# Side-chain changes in an antibody Fv against a polymer-forming cytoskeletal protein

The target was a polymer-forming cytoskeletal protein from Flavobacteriaceae, possibly a single domain of it. The site lay mostly on its strands, with a few residues in adjoining loops.

Target sequence: MKRDKKLDSSSIQNIISPSTRVKGDFSSNGDIRVDGYLEGTVKTSGKVVVGKDGQIVGKLECTSAYFEGAFQGEMKIENTLTLKASAKIEGDVVTEKLMVEPGAIFNVSCVMKSTVKDLKGDAKTQKTA

Starting antibody Fv: VH: QVQLQESGPGLVKPSETLSLTCTVSGFSISISIIHWVRQAPGKGLEWLGVIYPKGDTEYNTPFTSRLTISVDTSKNQFSLKLSSVTAADTAVYYCARQYYHSLAHWGQGTLVTVSS VL: EIVLTQSPDFQSVTPKEKVTITCRASQSVGSDLHWYQQKPDQSPKLLIKHASTLQSGIPSRFSGSGSGTDFTLTINSLEAEDAATYYCQQSHTSPPTFGQGTKLEIK

The predicted pose of the binder on its target:
């Protein structure tokens, strides 16, 4: 598959190809495109794009995420999570904005960030899971 | 709601091929990661292999020449074939679904005895 | 391949006592260590995931701790139904491996 030409400004710095499986933690400050399989913790201050053949299993923390592929686990998205029709998501999601196309499989517990007091504490606030 | 059920013959002769199926429901098979684990009578758990959503497999080293794991998405079934069996292959065989990093859901297991 | 060594292999325990089971990995597995309970003639059941996270539906008397190479499963006040074999399992490095098991019996 050829890349989009002449799109290199703040575009994708990290690409996991369709035939690649990675098991481990991946940290970056740049954008990440996943077209293969990544199992572990993915953390970036950039954007994450998961292509139709891509899958992330584990934990995802990023500014914005765009899914055509699959996810299982926990994700914390600062701004916008976008799910295209082919996306298949299971697990727990925290995001400020959520966009879901018809056809996406979205089997999650989802919390919208602007009203959340405590995501993982149990001291003075409620909370399980 | 999540269910996995192993099935297959309980008795297999030495040198033949052990063939099992794992029928699943209550989750999306197209993104599922399924492991096979066995347990010889009175012994611990032994990991056999895993199949990933796109059909890629990984097998535990002792089994790489004898083990085949596959999926039939139209039937909601995963399959295990182990060739050239011996008495050492007598065990309860489990299929298990990986969620996140752990094996969160297990089938009931099926005992396979290898005996002439 | 990462070897997981549990201790003890077997323990006979009085109800209401605190039980501690250890699992030592031959190399670091981070927090990718999970605990399973297996009652006689049953399949394994996930108790603790990621070293210390209690699986939904598991009683709070169970807890897990540790990271790296040394992990502990604790049952704070043993109940009769906790008689079982307990396994640790790492998912950090392929192949996933299990400890040899710890069998708990009730006196």
């Amino acid at each position: 598959m050829k890349r989009d030409k002449k799109l290199d400004s703040s575009s994708i710095q990290n690409i996991i190809s369709p035939s690649t499986r990675v098991k481990g933690d991946f940290s970056s400050n740049g954008d990440i495109r996943v077209d293969g399989y990544l199992e572990g913790t993915v953390k970036t201050s950039g954007k994450v794009v998961v292509g139709k053949d891509g899958q992330i299993v584990g934990k995802l923390e990023c500014t914005s995420a765009y899914f055509e592929g699959a996810f299982q686990g926990e994700m914390k998205i600062e701004n916008t999570l976008t799910l295209k029709a082919s996306a298949k998501i299971e697990g727990d999601v925290v995001t400020e904005k959520l966009m879901v196309e018809p056809g996406a499989i979205f089997n999650v517990s989802c919390v919208m960030k602007s009203t959340v007091k405590d995501l993982k504490g149990d001291a003075k606030t409620q909370k399980t899971a | 709601q999540v269910q996995l059920q192993e099935s297959g013959p309980g008795l297999v002769k030495p040198s033949e091929t052990l063939s099992l199926t794992c029928t699943v429901s209550g989750f999306s098979i197209s993104i599922s990661i399924i492991h096979w684990v066995r347990q010889a009578p009175g012994k611990g758990l032994e990991w056999l292999g895993v199949i990933y959503p796109k059909g890629d497999t990984e097998y535990n080293t002792p089994f790489t020449s004898r083990l085949t794991i596959s999926v039939d998405t139209s039937k909601n079934q995963f399959s295990l074939k182990l060739s050239s069996v011996t008495a050492a292959d007598t065990a309860v065989y489990y299929c298990a679904r990986q969620y996140y990093h752990s094996l969160a859901h297990w089938g009931q297991g099926t005992l396979v005895t290898v005996s002439s | 391949e990462i070897v997981l060594t549990q201790s003890p292999d077997f323990q006979s325990v009085t109800p209401k006592e605190k039980v501690t089971i250890t699992c030592r990995a031959s190399q670091s597995v981070g927090s990718d260590l999970h605990w399973y309970q297996q009652k006689p003639d049953q399949s394994p059941k996930l108790l603790i995931k990621h070293a210390s996270t209690l699986q939904s539906g598991i009683p709070s008397r169970f807890s897990g701790s540790g990271s790296g190479t040394d992990f502990t499963l604790t049952i704070n006040s043993l109940e009769a139904e906790d008689a079982a074999t307990y396994y640790c399992q790492q998912s950090h490095t392929s192949p996933p491996t299990f400890g040899q098991g710890t069998k708990l019996e009730i006196k």

All structures and binding effects described here came from computation, and none from measurement. The prefixes H: and L: mark the binder's heavy and light chains, and residues without a prefix belong to the target. Numbering is sequential along each chain and follows no antibody scheme.

In the starting model, CDR-H1 lay against Tyr37, Gln55, Ala70, Lys88 and Glu90, while CDR-H2 met Arg21, Tyr37 and Asp53. CDR-H3 reached Glu39, Glu90 and the surface around Gly58 and Gly73. Each mutant carried one change and was compared with the incumbent, the best design up to that point.

## CDR-H1 beside Lys88

H:S28D came out ahead in the prediction. The original serine had only grazed Lys88 and Glu90, whereas the aspartate rested against Lys88 and formed a salt bridge with it. That lysine already had a hydrogen bond to H:Ser30, and giving it a negatively charged partner as well probably accounted for the gain. The mutant became the incumbent.

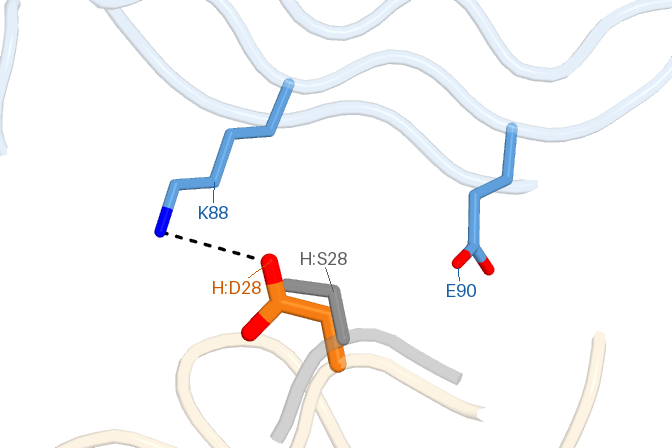
H:S28D beside Lys88 and Glu90, with the old side chain in gray, the new one in orange and target residues in blue. The close-ups each come from a single predicted structure, whose polar contacts are dashed; the description keeps to bonds found in a majority of the models.

## CDR-H2 at Arg21 and CDR-H3 at Gly73

With H:Y52H, the modelled interface deteriorated. Histidine lay against Arg21 and Tyr37 as the tyrosine had, although H:Glu58, also in CDR-H2, lost its packing against Arg21. The smaller, more polar ring may have covered these two large side chains less well, but its own contacts showed no clear cause. H:Tyr52 stayed.

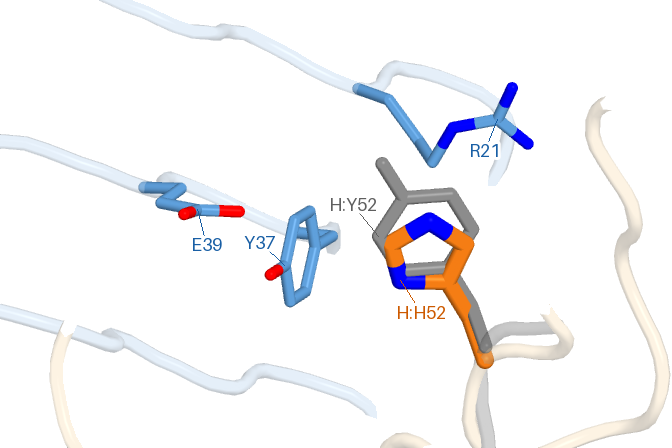
H:Y52H with target residues Arg21, Tyr37 and Glu39.

H:Y100F, in CDR-H3, was predicted to be tolerated, with no real gain. Phenylalanine kept the tyrosine's contacts with Gly58, Gly73 and Glu74 and added one with Lys59. The two side chains differ only by a hydroxyl, which therefore seemed to contribute little on this surface. The incumbent was unchanged.

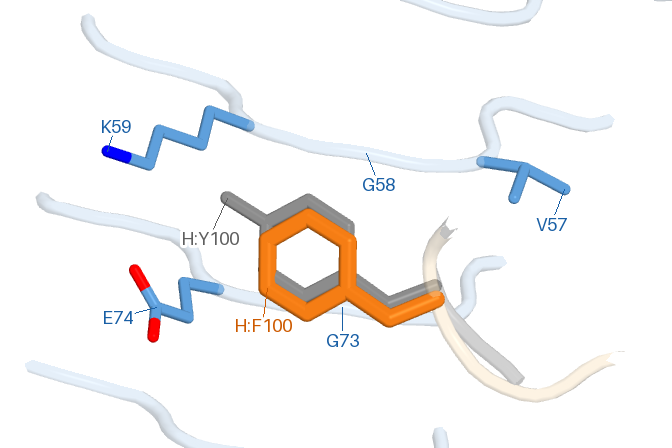
H:Y100F near Gly58, Lys59, Gly73 and Glu74 of the target.

H:E58F produced a large predicted loss. The CDR-H2 glutamate had both leaned on Arg21 and formed a salt bridge with it, and phenylalanine preserved only the packing. Elsewhere, H:Tyr100 lost its contact with Gly73. The penalty may have come from putting a bulky, nonpolar ring in place of an acid in charged surroundings, and this mutant could not separate the added ring from the missing charge. The change was dropped.

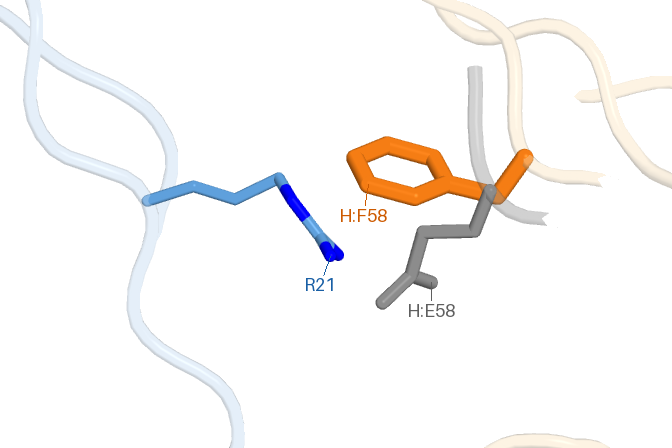
H:E58F next to the target's Arg21.

H:Y100Q fell behind the incumbent in the prediction. Glutamine made a backbone hydrogen bond with Gln72 and still touched Gly73, but it gave up the ring's contacts with Gly58 and Glu74. A flexible amide must shed water to enter an interface, and the new bond apparently did not repay that cost. Tyrosine was retained.

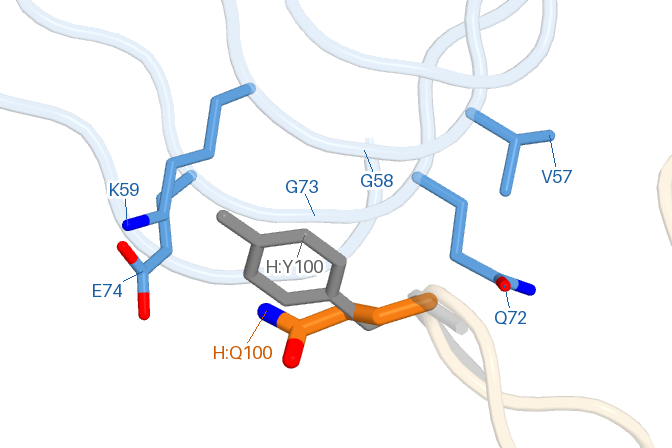
H:Y100Q with Gly58, Gln72, Gly73 and Glu74 of the target.

H:Y100K was predicted to weaken binding. Lysine lost the contact with Gly58, remained against Gly73 and Glu74, and formed salt bridges with Glu74 and Asp92. In CDR-H2, H:Tyr52 gained a hydrogen bond and packing with Lys23, while H:Glu58 gained a salt bridge to Lys23 and stopped packing against Arg21. These mostly attractive contacts did not explain the result. Salt bridges at a protein surface compete with water and can be worth little, especially when a long side chain must be held still to make them. The mutant was set aside.

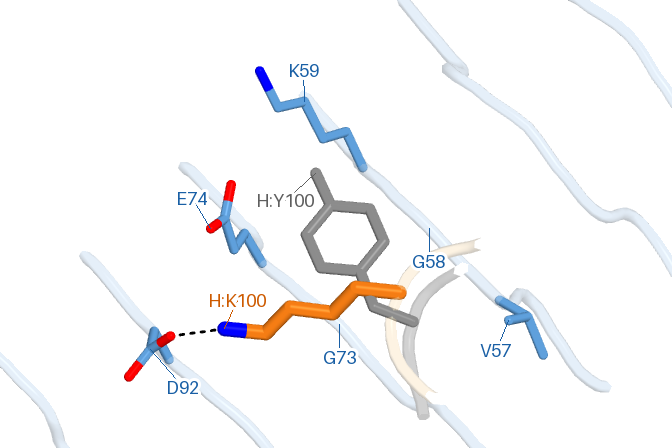
H:Y100K among target residues Gly58, Gly73, Glu74 and Asp92.

## Polar contacts at Glu39 and Arg21

H:H101S left the prediction about level. The CDR-H3 histidine had lain against Glu39 and hydrogen-bonded to it, whereas the shorter serine scarcely reached it. The histidine's contacts thus appeared to bring little net benefit, perhaps because Glu39 had another partner in H:Gln98. The incumbent kept its histidine.

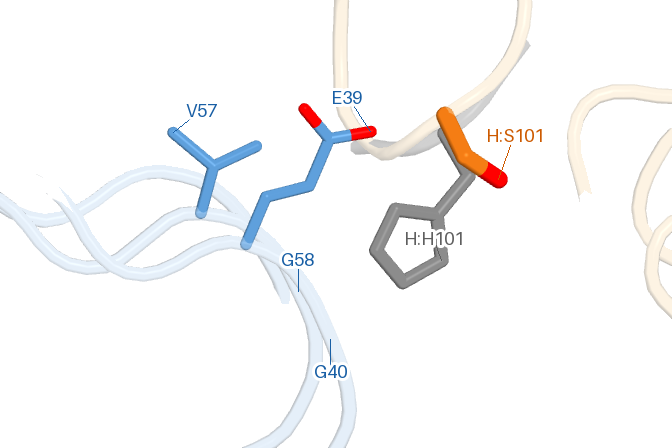
H:H101S beside the target's Glu39, Gly40, Val57 and Gly58.

H:E58D brought neither a predicted gain nor a loss. Aspartate, shorter by one methylene, gave up both the salt bridge and the packing with Arg21 and made no lasting contact with the target. Losing that bridge was therefore unlikely to be the whole reason for the phenylalanine result. A nearby negative charge may have been enough, given that H:Asp56 also paired with Arg21. Glutamate remained in the incumbent.

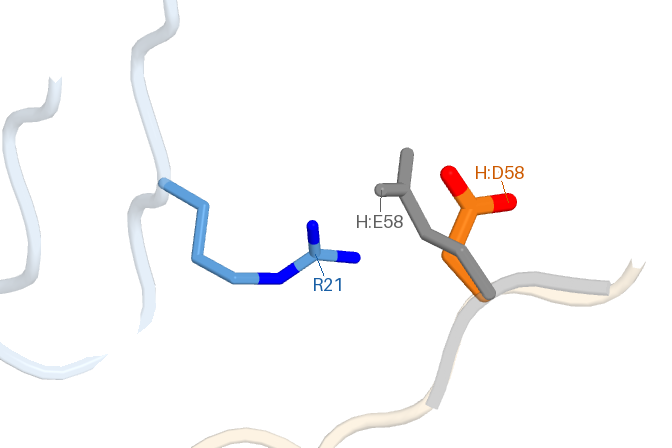
H:E58D with Arg21 of the target.

H:Q98I was predicted to be severely damaging. The CDR-H3 glutamine had hydrogen-bonded to Glu39, while isoleucine only brushed Glu39 and Val57. H:His101 lost its own hydrogen bond to Glu39, and H:Glu58 left Arg21 for a salt bridge with Lys23. A new hydrogen bond from H:Tyr52 to Lys23 and packing of H:Tyr99 against Gly73 did not compensate. Most likely the Glu39 carboxylate fared poorly with both donors gone and a hydrocarbon beside it. The change was discarded.

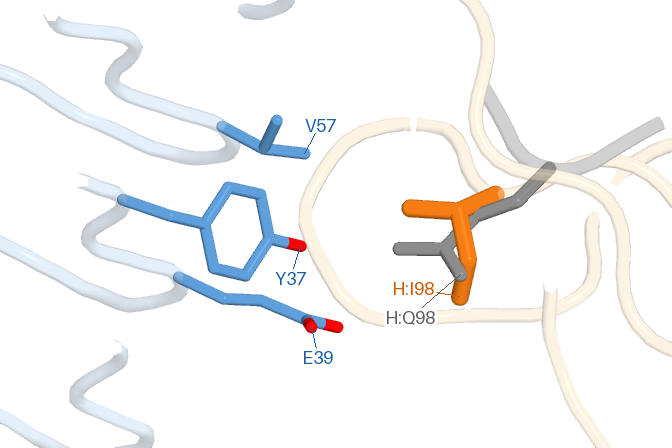
H:Q98I near target residues Tyr37, Glu39 and Val57.

## The surface around Val57, Gln72 and Tyr37

H:Y100V gave a predicted gain. Where tyrosine had lain across Gly58, Gly73 and Glu74, valine made only light contact with Glu39, Val57, Gly58, Gln72 and Gly73, so the contacts offered no direct explanation. Glycines leave a surface with little relief, and a compact, nonpolar side chain may have let the loop settle over it more easily. Valine's branching close to the backbone may also have steadied CDR-H3. This mutant, which also carried H:S28D, became the incumbent.

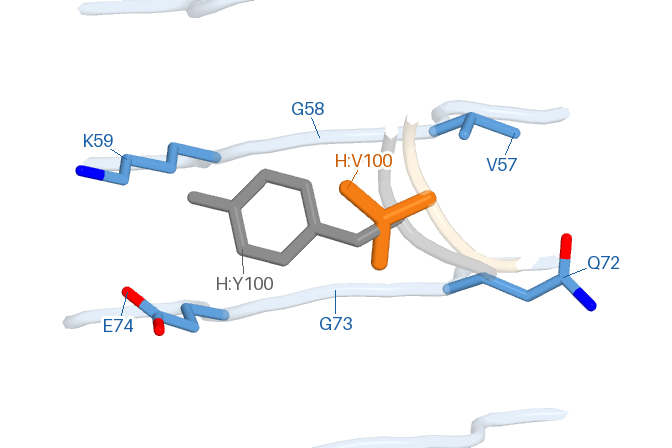
H:Y100V with the target's Val57, Gly58, Gln72, Gly73 and Glu74.

With H:I33P in CDR-H1, the modelled interface improved. Isoleucine had packed against Tyr37, which proline hardly touched. The new contacts appeared in the other heavy-chain loops, where H:Lys54 hydrogen-bonded to the backbone of Asp53 and H:Val100 settled against Gln72. Proline is compact and restricts the backbone, so it plausibly helped by shaping CDR-H1 or making room for its neighbours. The change was carried forward with H:S28D and H:Y100V.

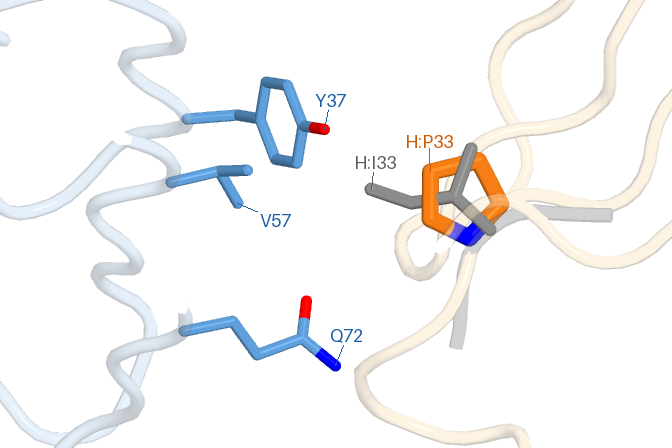
H:I33P beside Tyr37, Val57 and Gln72 of the target.

## CDR-L3 and CDR-H2 near Arg21 and Asp53

L:S94I made no appreciable difference to predicted binding. The CDR-L3 serine had skimmed Lys23, and isoleucine made an equally faint contact with Arg21. The position seemed too peripheral for a larger hydrophobic side chain to bury useful surface, and serine was kept.

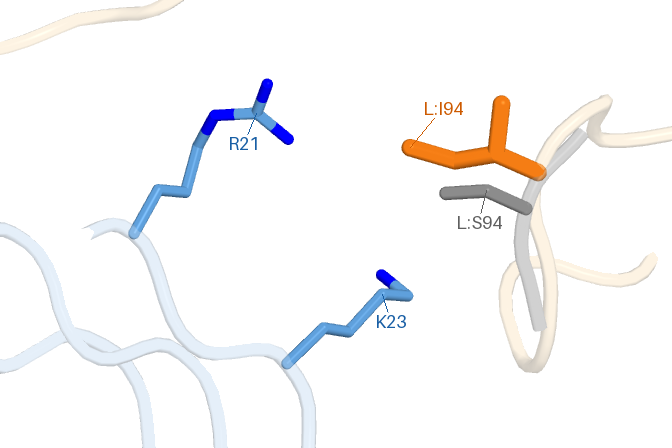
L:S94I near target residues Arg21 and Lys23.

H:K54R came out even with the incumbent in the prediction. Lysine had rested on Asp53 and hydrogen-bonded to its backbone, whereas arginine bonded to the backbone of Pro18. Both are long, positively charged donors, and one backbone partner was apparently about as useful as the other. The change was not adopted.

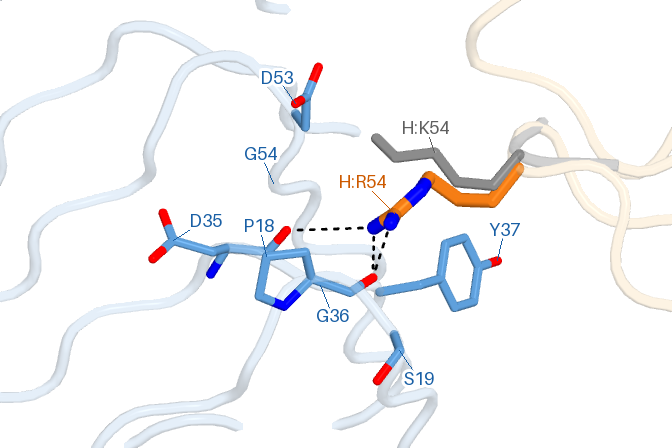
H:K54R among the target's Pro18, Ser19, Asp35, Tyr37 and Asp53.

H:Y52F was tolerated in the prediction but offered no advantage. Phenylalanine lay against Arg21 and Tyr37 just as tyrosine had. Together with the histidine mutant, this suggested that the position depended on a largely nonpolar, six-membered aromatic ring and had little need of the hydroxyl. H:Tyr52 was retained.

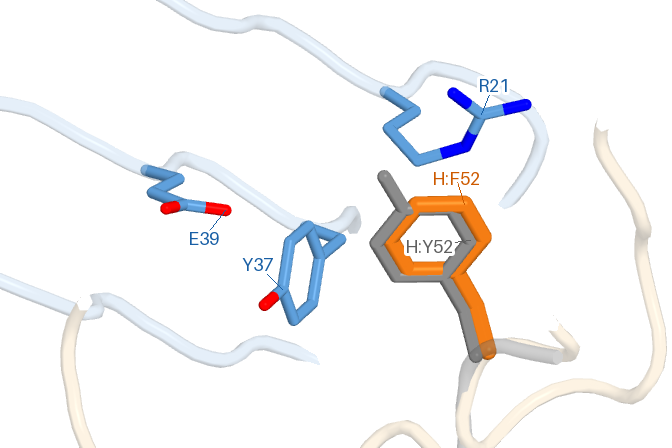
H:Y52F beside Arg21, Tyr37 and Glu39 of the target.

## The Gly73 patch and the Arg21 edge

H:V100D was predicted to weaken binding sharply. In the incumbent, valine packed against Val57, Gln72 and Gly73, and aspartate kept only the Gly73 contact. H:His101 lost its hydrogen bond to Glu39, H:Asp28 lost its packing against Lys88, and L:Asp32 came close to the like-charged Asp25. A new hydrogen bond from H:Ser32 to Gln72 and contact between H:His101 and Gly40 did not offset this. Aspartate is close to valine in size, so the probable cause was its charge, placed at a nonpolar contact near the acidic Glu39 and Glu74. Valine stayed.

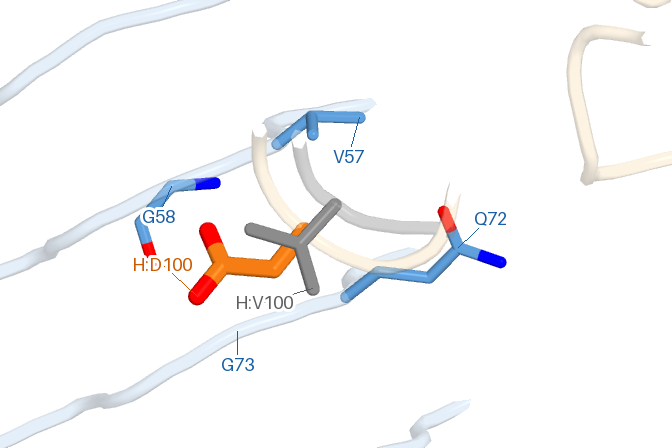
H:V100D with target residues Val57, Gly58, Gln72 and Gly73.

H:E58D, now made alongside H:Pro33 and H:Val100, was neutral in the prediction. The glutamate's salt bridge to Arg21 disappeared, and aspartate found no stable partner on the target. The same outcome in two backgrounds supported the inference that an acid here did not need to touch Arg21 directly. The incumbent stood.

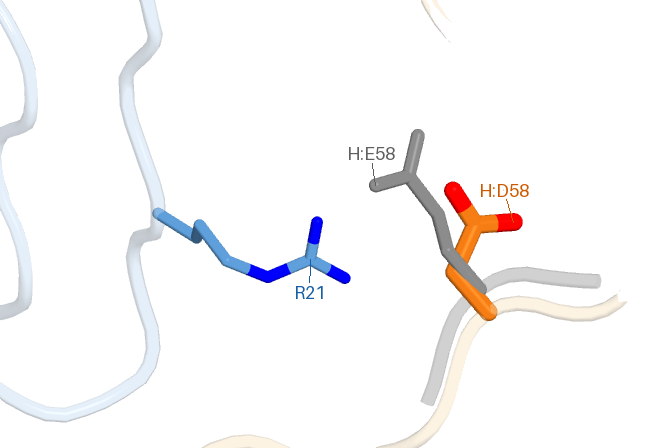
H:E58D beside target residue Arg21.

H:V100Y, which put the starting residue back, resulted in a predicted loss. Tyrosine returned to Gly58, Gly73 and Glu74, giving up valine's contacts with Val57 and Gln72, while H:Pro33 gained packing against Tyr37. The computed preference for valine thus held with either isoleucine or proline at H:33, consistent with a compact side chain suiting this patch better than a ring. The reversion was not kept.

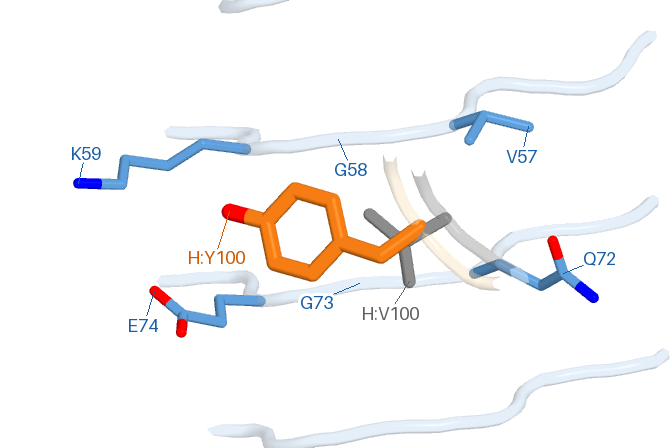
H:V100Y near the target's Val57, Gly58, Gln72, Gly73 and Glu74.

## The whole interface

The best design overall carried H:S28D, H:I33P and H:Y100V. It came out far ahead of the start in the prediction, and its interface was modelled with confidence.

Final Fv: VH: QVQLQESGPGLVKPSETLSLTCTVSGFDISISPIHWVRQAPGKGLEWLGVIYPKGDTEYNTPFTSRLTISVDTSKNQFSLKLSSVTAADTAVYYCARQYVHSLAHWGQGTLVTVSS VL: EIVLTQSPDFQSVTPKEKVTITCRASQSVGSDLHWYQQKPDQSPKLLIKHASTLQSGIPSRFSGSGSGTDFTLTINSLEAEDAATYYCQQSHTSPPTFGQGTKLEIK

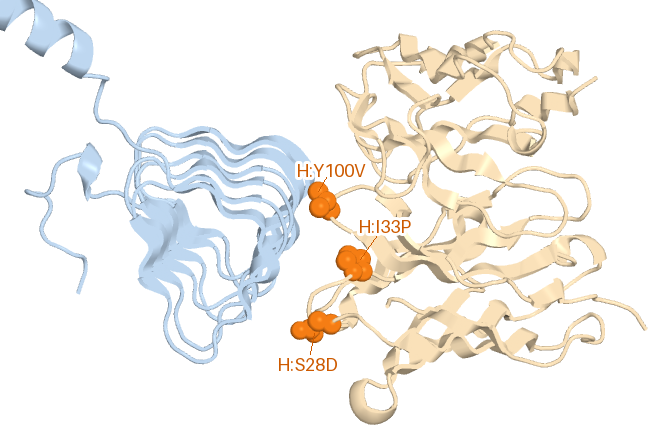
The final complex, with the target in pale blue, the binder in pale orange and the side chains that differ from the start as orange spheres.

The heavy chain carried nearly all of the modelled interface, with L:Ser91 adding a backbone hydrogen bond to Lys23. Several heavy-chain contacts came from positions that were never varied, so their individual worth remained unknown. These were H:Ser30 with Lys88, H:Ile31 with Gln55 and Ala70, H:Asp56 with Arg21, H:Arg97 with Glu90, and H:Tyr99 with Gln72 and Glu90.

Around the target's charged residues, the predictions favored complementary partners: aspartate at H:28 for Lys88, glutamine at H:98 as a donor to Glu39, and an acid of either length at H:58 near Arg21. Elsewhere they favored tyrosine or phenylalanine at H:52 against Arg21 and Tyr37, proline at H:33, and the small, nonpolar valine at H:100 against Val57, Gln72 and Gly73. They were indifferent to the alternatives tried at H:54, H:101 and L:94.

The changes most to be avoided, by prediction, were a bulky nonpolar ring at H:58, a hydrocarbon in place of the donor at H:98 and a negative charge at H:100. Histidine at H:52 and glutamine or lysine at H:100 were also disfavored, the latter two despite making new polar contacts.